Antibody Fv variants against a Jembrana disease virus RNase H domain

The target was the RNase H type-1 domain of the Jembrana disease virus Gag-Pol polyprotein.

Target sequence: IERYPTYYTDGGKKGSKAAAAYWREGKIRREVFPGTNQQAELKAVLMALQDGPAKMNIITDSRYAFEGMREEPETWGREGLWKEIGEELRRKEYVGVSWVPGHKGIGGNTEVDQEVQKALQ

Starting Fv, with heavy and light chains each numbered sequentially: VH: QVQLVQSGAEVKKPGASVKVSCKASGYGFIDFLMNWMRQAPGQGLEWMGWIIVLIKEPTYADKFQGRVTFTLDTSISTAYMELSRLRSDDTAVYYCARPVVSGIRIEYYWGQGTLVTVSS VL: DVVMTQSPLSLPVTLGQPASISCRSSQSLWGSFGETFLHWYLQKPGQSPQLLIYLVSNRASGVPDRFSGSGSGTDFTLKISRVEAEDVGVYYCMQENTLPSTFGQGTKLEIK

In silico complex, binder last:
């Protein structure tokens, strides 16, 4: 059985306010901070990695996060969220990552999108 | 290069089942969901559902719930769609389609289509 | 904060001639996918700024093809192949790679 705990991540921005969230099986973690849309997407992934077990999956609608996580860590900066994501990834035994289109009624992606939108209000 | 190669055309009688395969190549099979769609003669495209390959989780359109099953064989990068209790109005070309990563609009890489003809 | 430095700050140009505006960031805006969150805005007299170029080189909707953007890392350029009267205004580069998002000080383009 290859189905590990699965975290749906999403981030968004309204004005100067950014929100990051993940949804896993009805559980939510959400944070609001000043930031960009891309920072929100990465923060959501980071929070999932921080809270998730050694073997886990991430489902995202962010091209930026999806493609970045598939690159070699040497292409990432020495500071910021990519560095932190890299540190968390080194602690994992397995992280599966899949991209889904946003706003298409895909299960947990719909749930996490709604939580991001609520946080941005 | 992304390719989706489907199984060949089938002729079925009402009440039978059909299973269409879709073999993927040119990308990581578990990286993207797989859509299934169909187009009856003279009609537009009709969405049947998708399967999130990474977690093997299908979602079926309401119209097909209870008659369609999506399965996978990840060892050969192949997705399957099985439609049961076929009726004459199930005659259509069936497609698998993988989303193209895009920030602006949703596009797909399409399989070549599989004609399923249901005749009494 | 990321400092965005534009040159020149004043750019008088003869109608129909090319123009070039430089923008330099105090930190690399290098993205994981080669995408760089560097944008160009034009503020015409009496108007709010409008998006001209996004992600270094992509023209916003309705922007004529005489506008082009290029660059990478810390050095970026906006070019106008043939300046027209409607191009008068202040041009800004802006980064949103790092919070807070910051603008360059502006380049005032004038017809001489």

All structures and effects on binding here are a prediction model's presumably sensible estimates, and none was measured.

Design 1 made the mutation light Ser32→Tyr in CDR-L1, where the serine had no stable contact with the target. It was predicted to bind worse than the start, which remained the working design. The complex could not be modelled reliably, so the contacts offered no explanation.

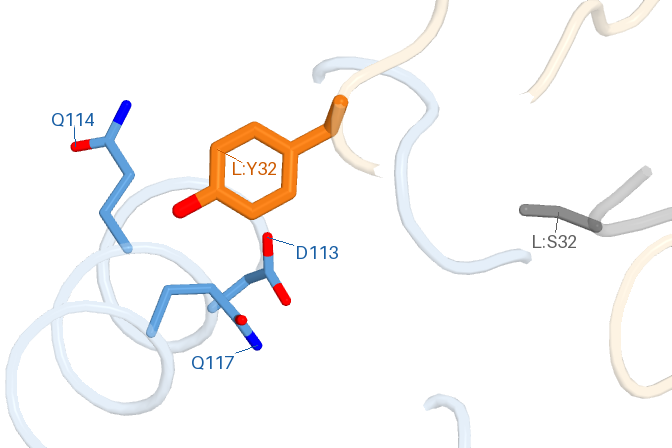
Light Ser32→Tyr, with the old side chain in gray, the new one in orange, and target Asp113, Gln114 and Gln117 in blue. In every panel, a dashed line is a polar contact in that particular model; the text follows the consensus of the predictions, so the two can differ.

Design 2 combined heavy Ile30→Trp + heavy Val101→Phe + light Ser101→Thr. Ile30 in CDR-H1 had grazed target Tyr94 and Ser98, Val101 in CDR-H3 had rested against target Arg63 and Trp99, and Ser101 in CDR-L3 had no lasting contact. The set was a predicted loss and was dropped. Its binding geometry was uncertain. The two large rings may have crowded the interface, but no single mutation could be blamed.

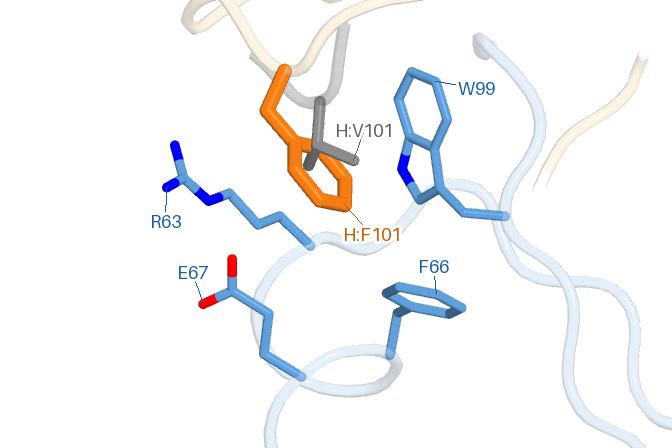
Heavy Val101→Phe with target Arg63, Phe66, Glu67 and Trp99.

Design 3 tried light Trp30→Leu, at a CDR-L1 position that did not consistently touch the target. It was inferior by the score and was not kept. No dependable pose emerged, leaving the cause unclear, although the tryptophan may have supported its own loop.

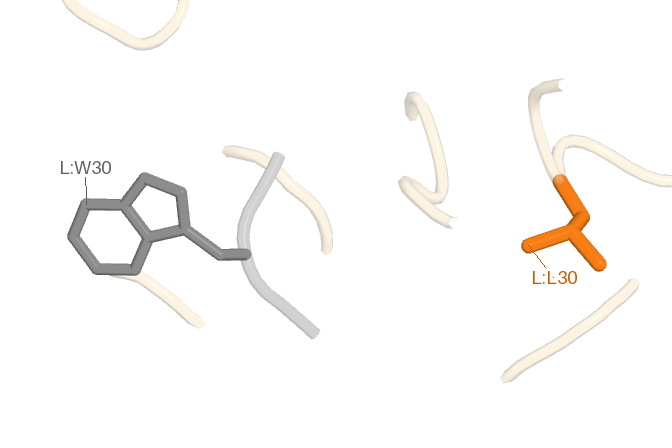
Light Trp30→Leu, with no target residue near enough to draw.

Design 4 introduced light Thr98→His in CDR-L3, where the threonine had no regular target partner. This was predicted to boost binding, and it became the working design. The histidine found no steady partner either, and heavy Ile55 lost its contact with target Ile59. The contacts did not account for the gain.

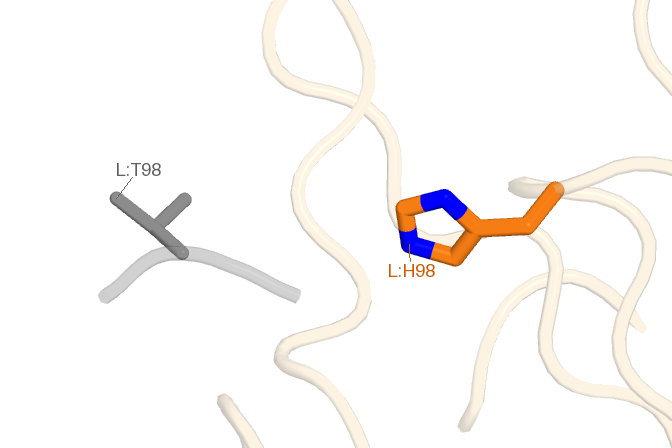
Light Thr98→His, with no target residue within drawing range.

Design 5 carried heavy Trp50→Met + heavy Ile106→Tyr + light Leu99→Glu, in CDR-H2, CDR-H3 and CDR-L3. The old residues had lain against target Ile106, Lys104 and Gly105, respectively. A large predicted loss followed, and the set was discarded. The Fv could not be placed with confidence. Disturbing three contacts with one target loop at once may have loosened the hold there, though their shares could not be separated.

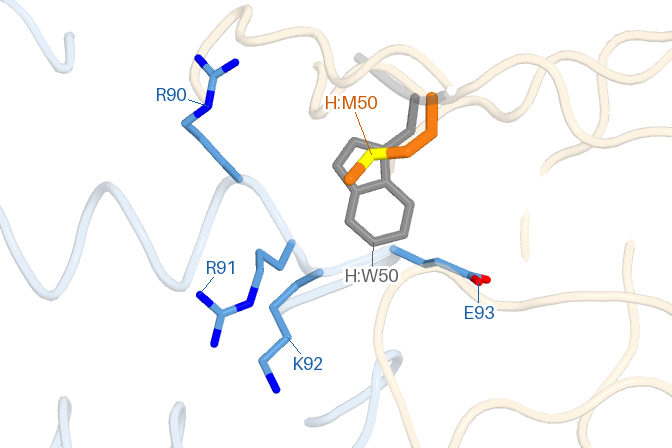
Heavy Trp50→Met, with the old binder overlaid on the new pose, beside target Arg90, Arg91, Lys92 and Glu93.

Design 6 made heavy Asp31→Ser in CDR-H1. The aspartate had touched target Phe66, formed a salt bridge with target Arg70, and made backbone hydrogen bonds to target Ser98 and Trp99. The mutation was predicted to be harmless but no advance, so the working design stood. Serine kept everything except the salt bridge, while heavy Trp50, Val101 and Ile106 gained contacts with target Lys104, Phe66 and Pro101, respectively. The backbone here probably mattered more than the charge.

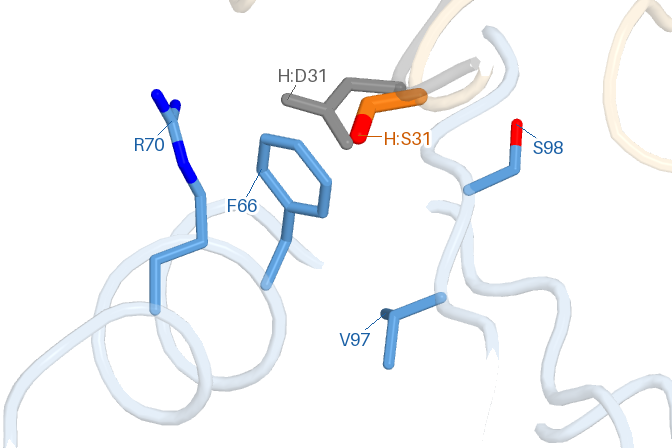
Heavy Asp31→Ser with target Phe66, Arg70, Val97 and Ser98.

Design 7 joined heavy Ile30→Thr + heavy Phe32→Val + heavy Trp50→Phe. In CDR-H1, Ile30 had skimmed target Tyr94, Val97 and Ser98, and Phe32 had leaned on target Phe66 and Trp99. Trp50 had met target Ile106. The result was predicted to bind far better and became the working design.

The pose shifted. Heavy Thr30 made a backbone hydrogen bond to target Ser98, Val32 retained target Trp99, and Phe50 retained target Ile106. Heavy Tyr27 now lay against target Arg70 and hydrogen-bonded to it, and heavy Ile52 reached target Val100. Smaller side chains may have let the heavy chain settle better along the target strand, but no one mutation could be credited.

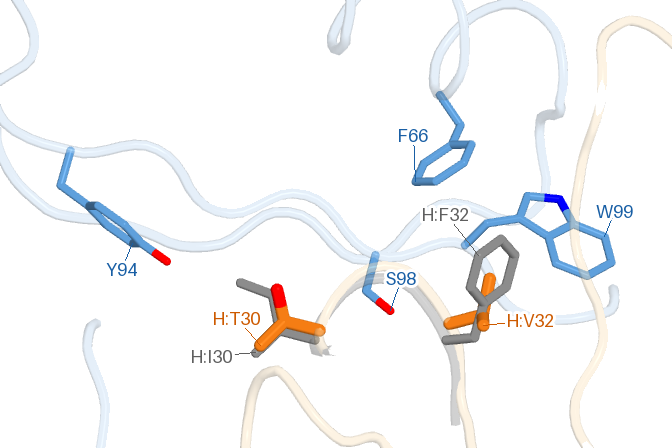
Heavy Phe32→Val + heavy Ile30→Thr with target Phe66, Tyr94, Ser98 and Trp99.

Design 8 tested light Phe33→Asn in CDR-L1, where the ring had pressed against target Gly12, Val116, Gln117 and Leu120. It was superior by the score and was carried forward as the working design. The asparagine only brushed target Asp61 and Gly102. Since contact decreased, the reason was not evident; accommodating the ring may have cost a better fit elsewhere.

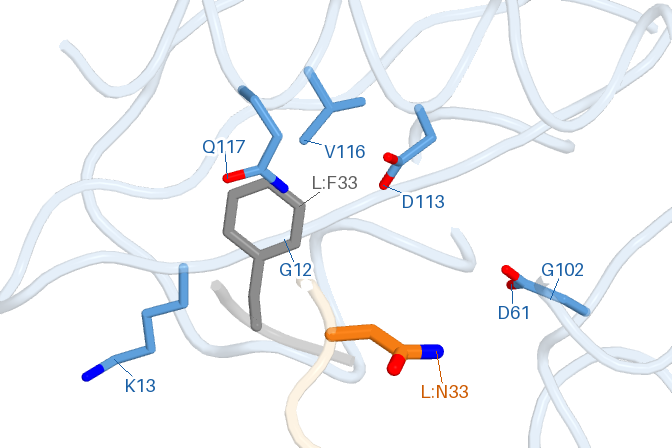
Light Phe33→Asn with target Gly12, Lys13, Asp61, Gly102, Asp113, Val116 and Gln117.

Design 9 made light Leu99→Ala, shortening the side chain that had covered target Gly105. It was predicted to diminish binding sharply and was dropped. The pose moved, putting the alanine against target Arg91 and Lys92, with a hydrogen bond between its backbone and that of Arg91. Some contacts formed elsewhere, but light Glu35 lost its salt bridge to target Arg63, and light Phe37 left target Pro101. Leucine's reach over the exposed glycine backbone probably helped hold the light chain in place.

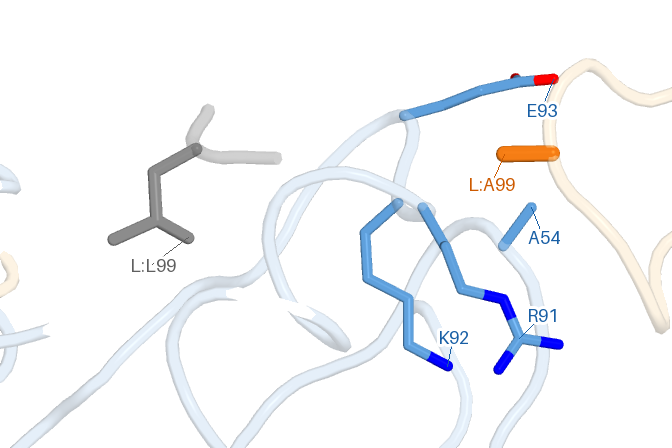
Light Leu99→Ala, with the old binder overlaid on the new pose, beside target Ala54, Arg91, Lys92 and Glu93.

Design 10 tried light Glu35→Asp at the CDR-L1 salt bridge to target Arg63. Predicted binding was essentially unchanged, and the glutamate stayed. Aspartate kept the bridge while other contacts traded places: heavy Val101 gained a backbone hydrogen bond to target Arg70, and light Glu96 lost one to target His103. The flexible arginine could apparently reach either acid.

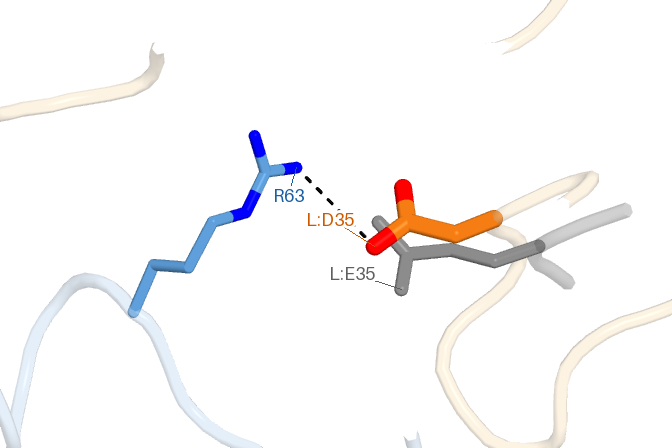
Light Glu35→Asp with target Arg63.

Design 11 introduced heavy Glu57→His in CDR-H2, where the glutamate had formed a salt bridge with target Arg3. It came out level by the score and was not adopted. Histidine had no persistent contact, and light Glu96 let go of target His103, but heavy Lys56 formed a salt bridge with target Glu2. The new pair may have compensated, or the old one may have contributed little.

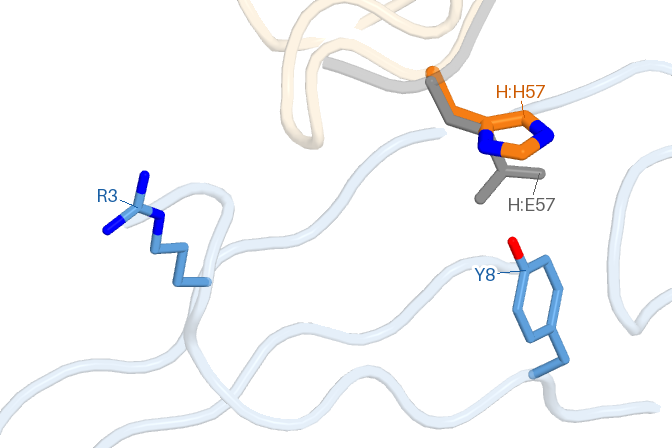
Heavy Glu57→His with target Arg3 and Tyr8.

Design 12 made heavy Asp31→Asn, where the aspartate still engaged target Phe66, Arg70, Ser98 and Trp99. The predicted effect was neutral, leaving the working design as it was. Asparagine kept those partners, replaced the Arg70 salt bridge with a hydrogen bond, and added one to the backbone of target Val97. Nearby, heavy Thr30 and Val32 lost their contacts with target Ser98 and Trp99. As with serine, the charge seemed dispensable while this residue's backbone bonds held.

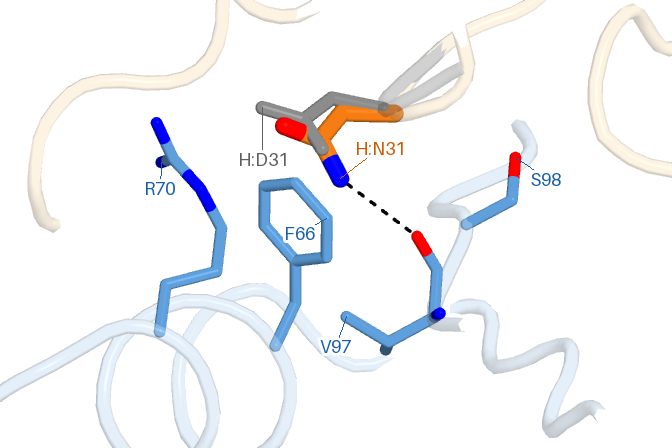
Heavy Asp31→Asn with target Phe66, Arg70, Val97 and Ser98.

Design 13 combined light Leu55→Met + light Glu96→Met + light His98→Glu. Leu55 in CDR-L2 had just reached target Arg63. In CDR-L3, Glu96 had contacted target Pro101 and His103, with a backbone hydrogen bond to the latter, and His98 had grazed target Lys104. The set brought neither a predicted gain nor a loss and was left behind. Light Met55 and Glu98 sat more fully against their partners, and Met96 kept target His103 and the backbone bond but not Pro101. These positions seemed tolerant, though opposing effects could have cancelled.

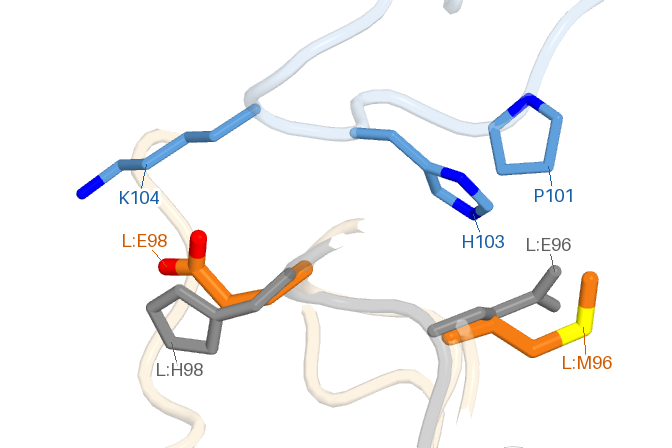
Light Glu96→Met + light His98→Glu with target Pro101, His103 and Lys104.

Design 14 tested light Phe37→Tyr in CDR-L1, where the ring had lain against target Trp99 and Pro101. It was predicted to bind about as well, and phenylalanine was retained. Tyrosine preserved both contacts and hydrogen-bonded to the backbone of target Gly102. The ring probably did the main work, with the new bond perhaps only repaying the cost of taking the hydroxyl out of water.

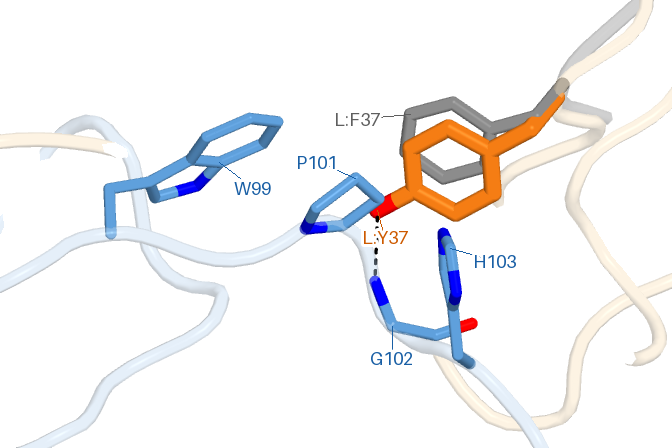
Light Phe37→Tyr with target Trp99, Pro101, Gly102 and His103.

Design 15 made heavy Val101→Leu. The valine had nestled between target Trp99 and the helical target residues Arg63, Phe66 and Glu67. The mutation was predicted to be very harmful and was rejected. Leucine kept only Phe66 and Trp99, while heavy Tyr27 lost target Arg70 and heavy Val32 lost target Trp99. The longer side chain likely fitted this recess poorly and displaced the neighbouring CDR-H1.

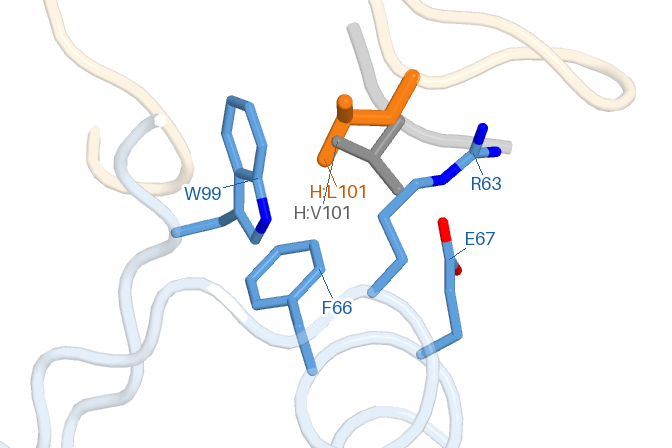
Heavy Val101→Leu with target Arg63, Phe66, Glu67 and Trp99.

Design 16 placed heavy Gly103→Tyr in CDR-H3, where the glycine had lightly touched target Arg63 and Glu67. It was far inferior by the score, and glycine stayed. In the shifted pose, tyrosine had no stable partner, heavy Arg105 engaged target Asp61, and heavy Tyr27 lost target Arg70. The loop may have needed glycine's small size or backbone freedom to lie beside the helix.

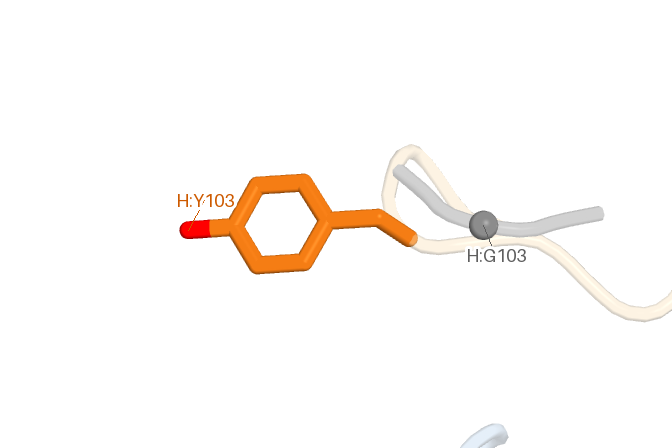
Heavy Gly103→Tyr, with no target residue close enough to show.

Design 17 carried heavy Val101→Arg + light Asn33→Tyr + light Phe37→His. The valine had contacted target Arg63, Phe66, Glu67 and Trp99, the asparagine had brushed target Asp61 and Gly102, and the phenylalanine had rested on target Trp99 and Pro101. It was predicted to bind far worse and was dropped. The modelled arrangement was unreliable. A long, charged residue in the valine's recess was a plausible cause, given design 15, but the light mutations could also have contributed.

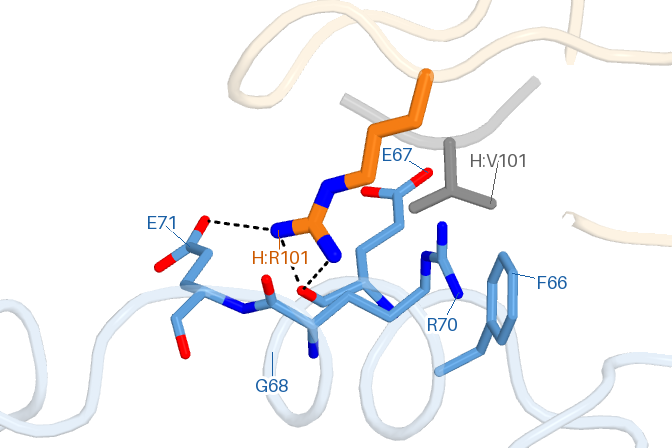
Heavy Val101→Arg, with the old binder overlaid on the new pose, beside target Phe66, Glu67, Gly68, Arg70 and Glu71.

The best overall was design 8, carrying heavy Ile30→Thr + heavy Phe32→Val + heavy Trp50→Phe + light Phe33→Asn + light Thr98→His. It was predicted to bind far better than the start, with a confidently modelled interface.

Final sequence: VH: QVQLVQSGAEVKKPGASVKVSCKASGYGFTDVLMNWMRQAPGQGLEWMGFIIVLIKEPTYADKFQGRVTFTLDTSISTAYMELSRLRSDDTAVYYCARPVVSGIRIEYYWGQGTLVTVSS VL: DVVMTQSPLSLPVTLGQPASISCRSSQSLWGSNGETFLHWYLQKPGQSPQLLIYLVSNRASGVPDRFSGSGSGTDFTLKISRVEAEDVGVYYCMQENHLPSTFGQGTKLEIK

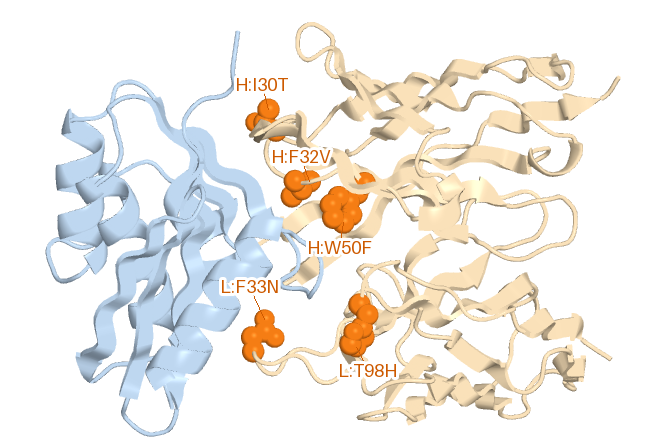
The whole final complex, with the target pale blue, the binder pale orange, and side chains that differ from the start as orange spheres.

The predictions favored a binder that gripped the target strand around Ser98 and Trp99, the helix from Arg63 to Arg70, and the loop from Pro101 to Ile106. Along the strand, they favored backbone hydrogen bonds from CDR-H1, with Asp, Asn or Ser at heavy 31, and the smaller heavy Thr30, Val32 and Phe50 as a set. At the helix, they favored compact valine at heavy 101 and glycine at heavy 103, with heavy Tyr27 meeting target Arg70 and either acid at light 35 meeting target Arg63. On the loop, they favored leucine at light 99 and accepted Phe or Tyr at light 37. They also preferred Asn to Phe at light 33 and His to Thr at light 98, for less clear reasons. They weighed against enlarging heavy 101 or 103, trimming light 99 to alanine, and putting tyrosine at light 32 or leucine at light 30. Close fit appeared to matter more to predicted binding than the salt bridges to target Arg3 and Arg70.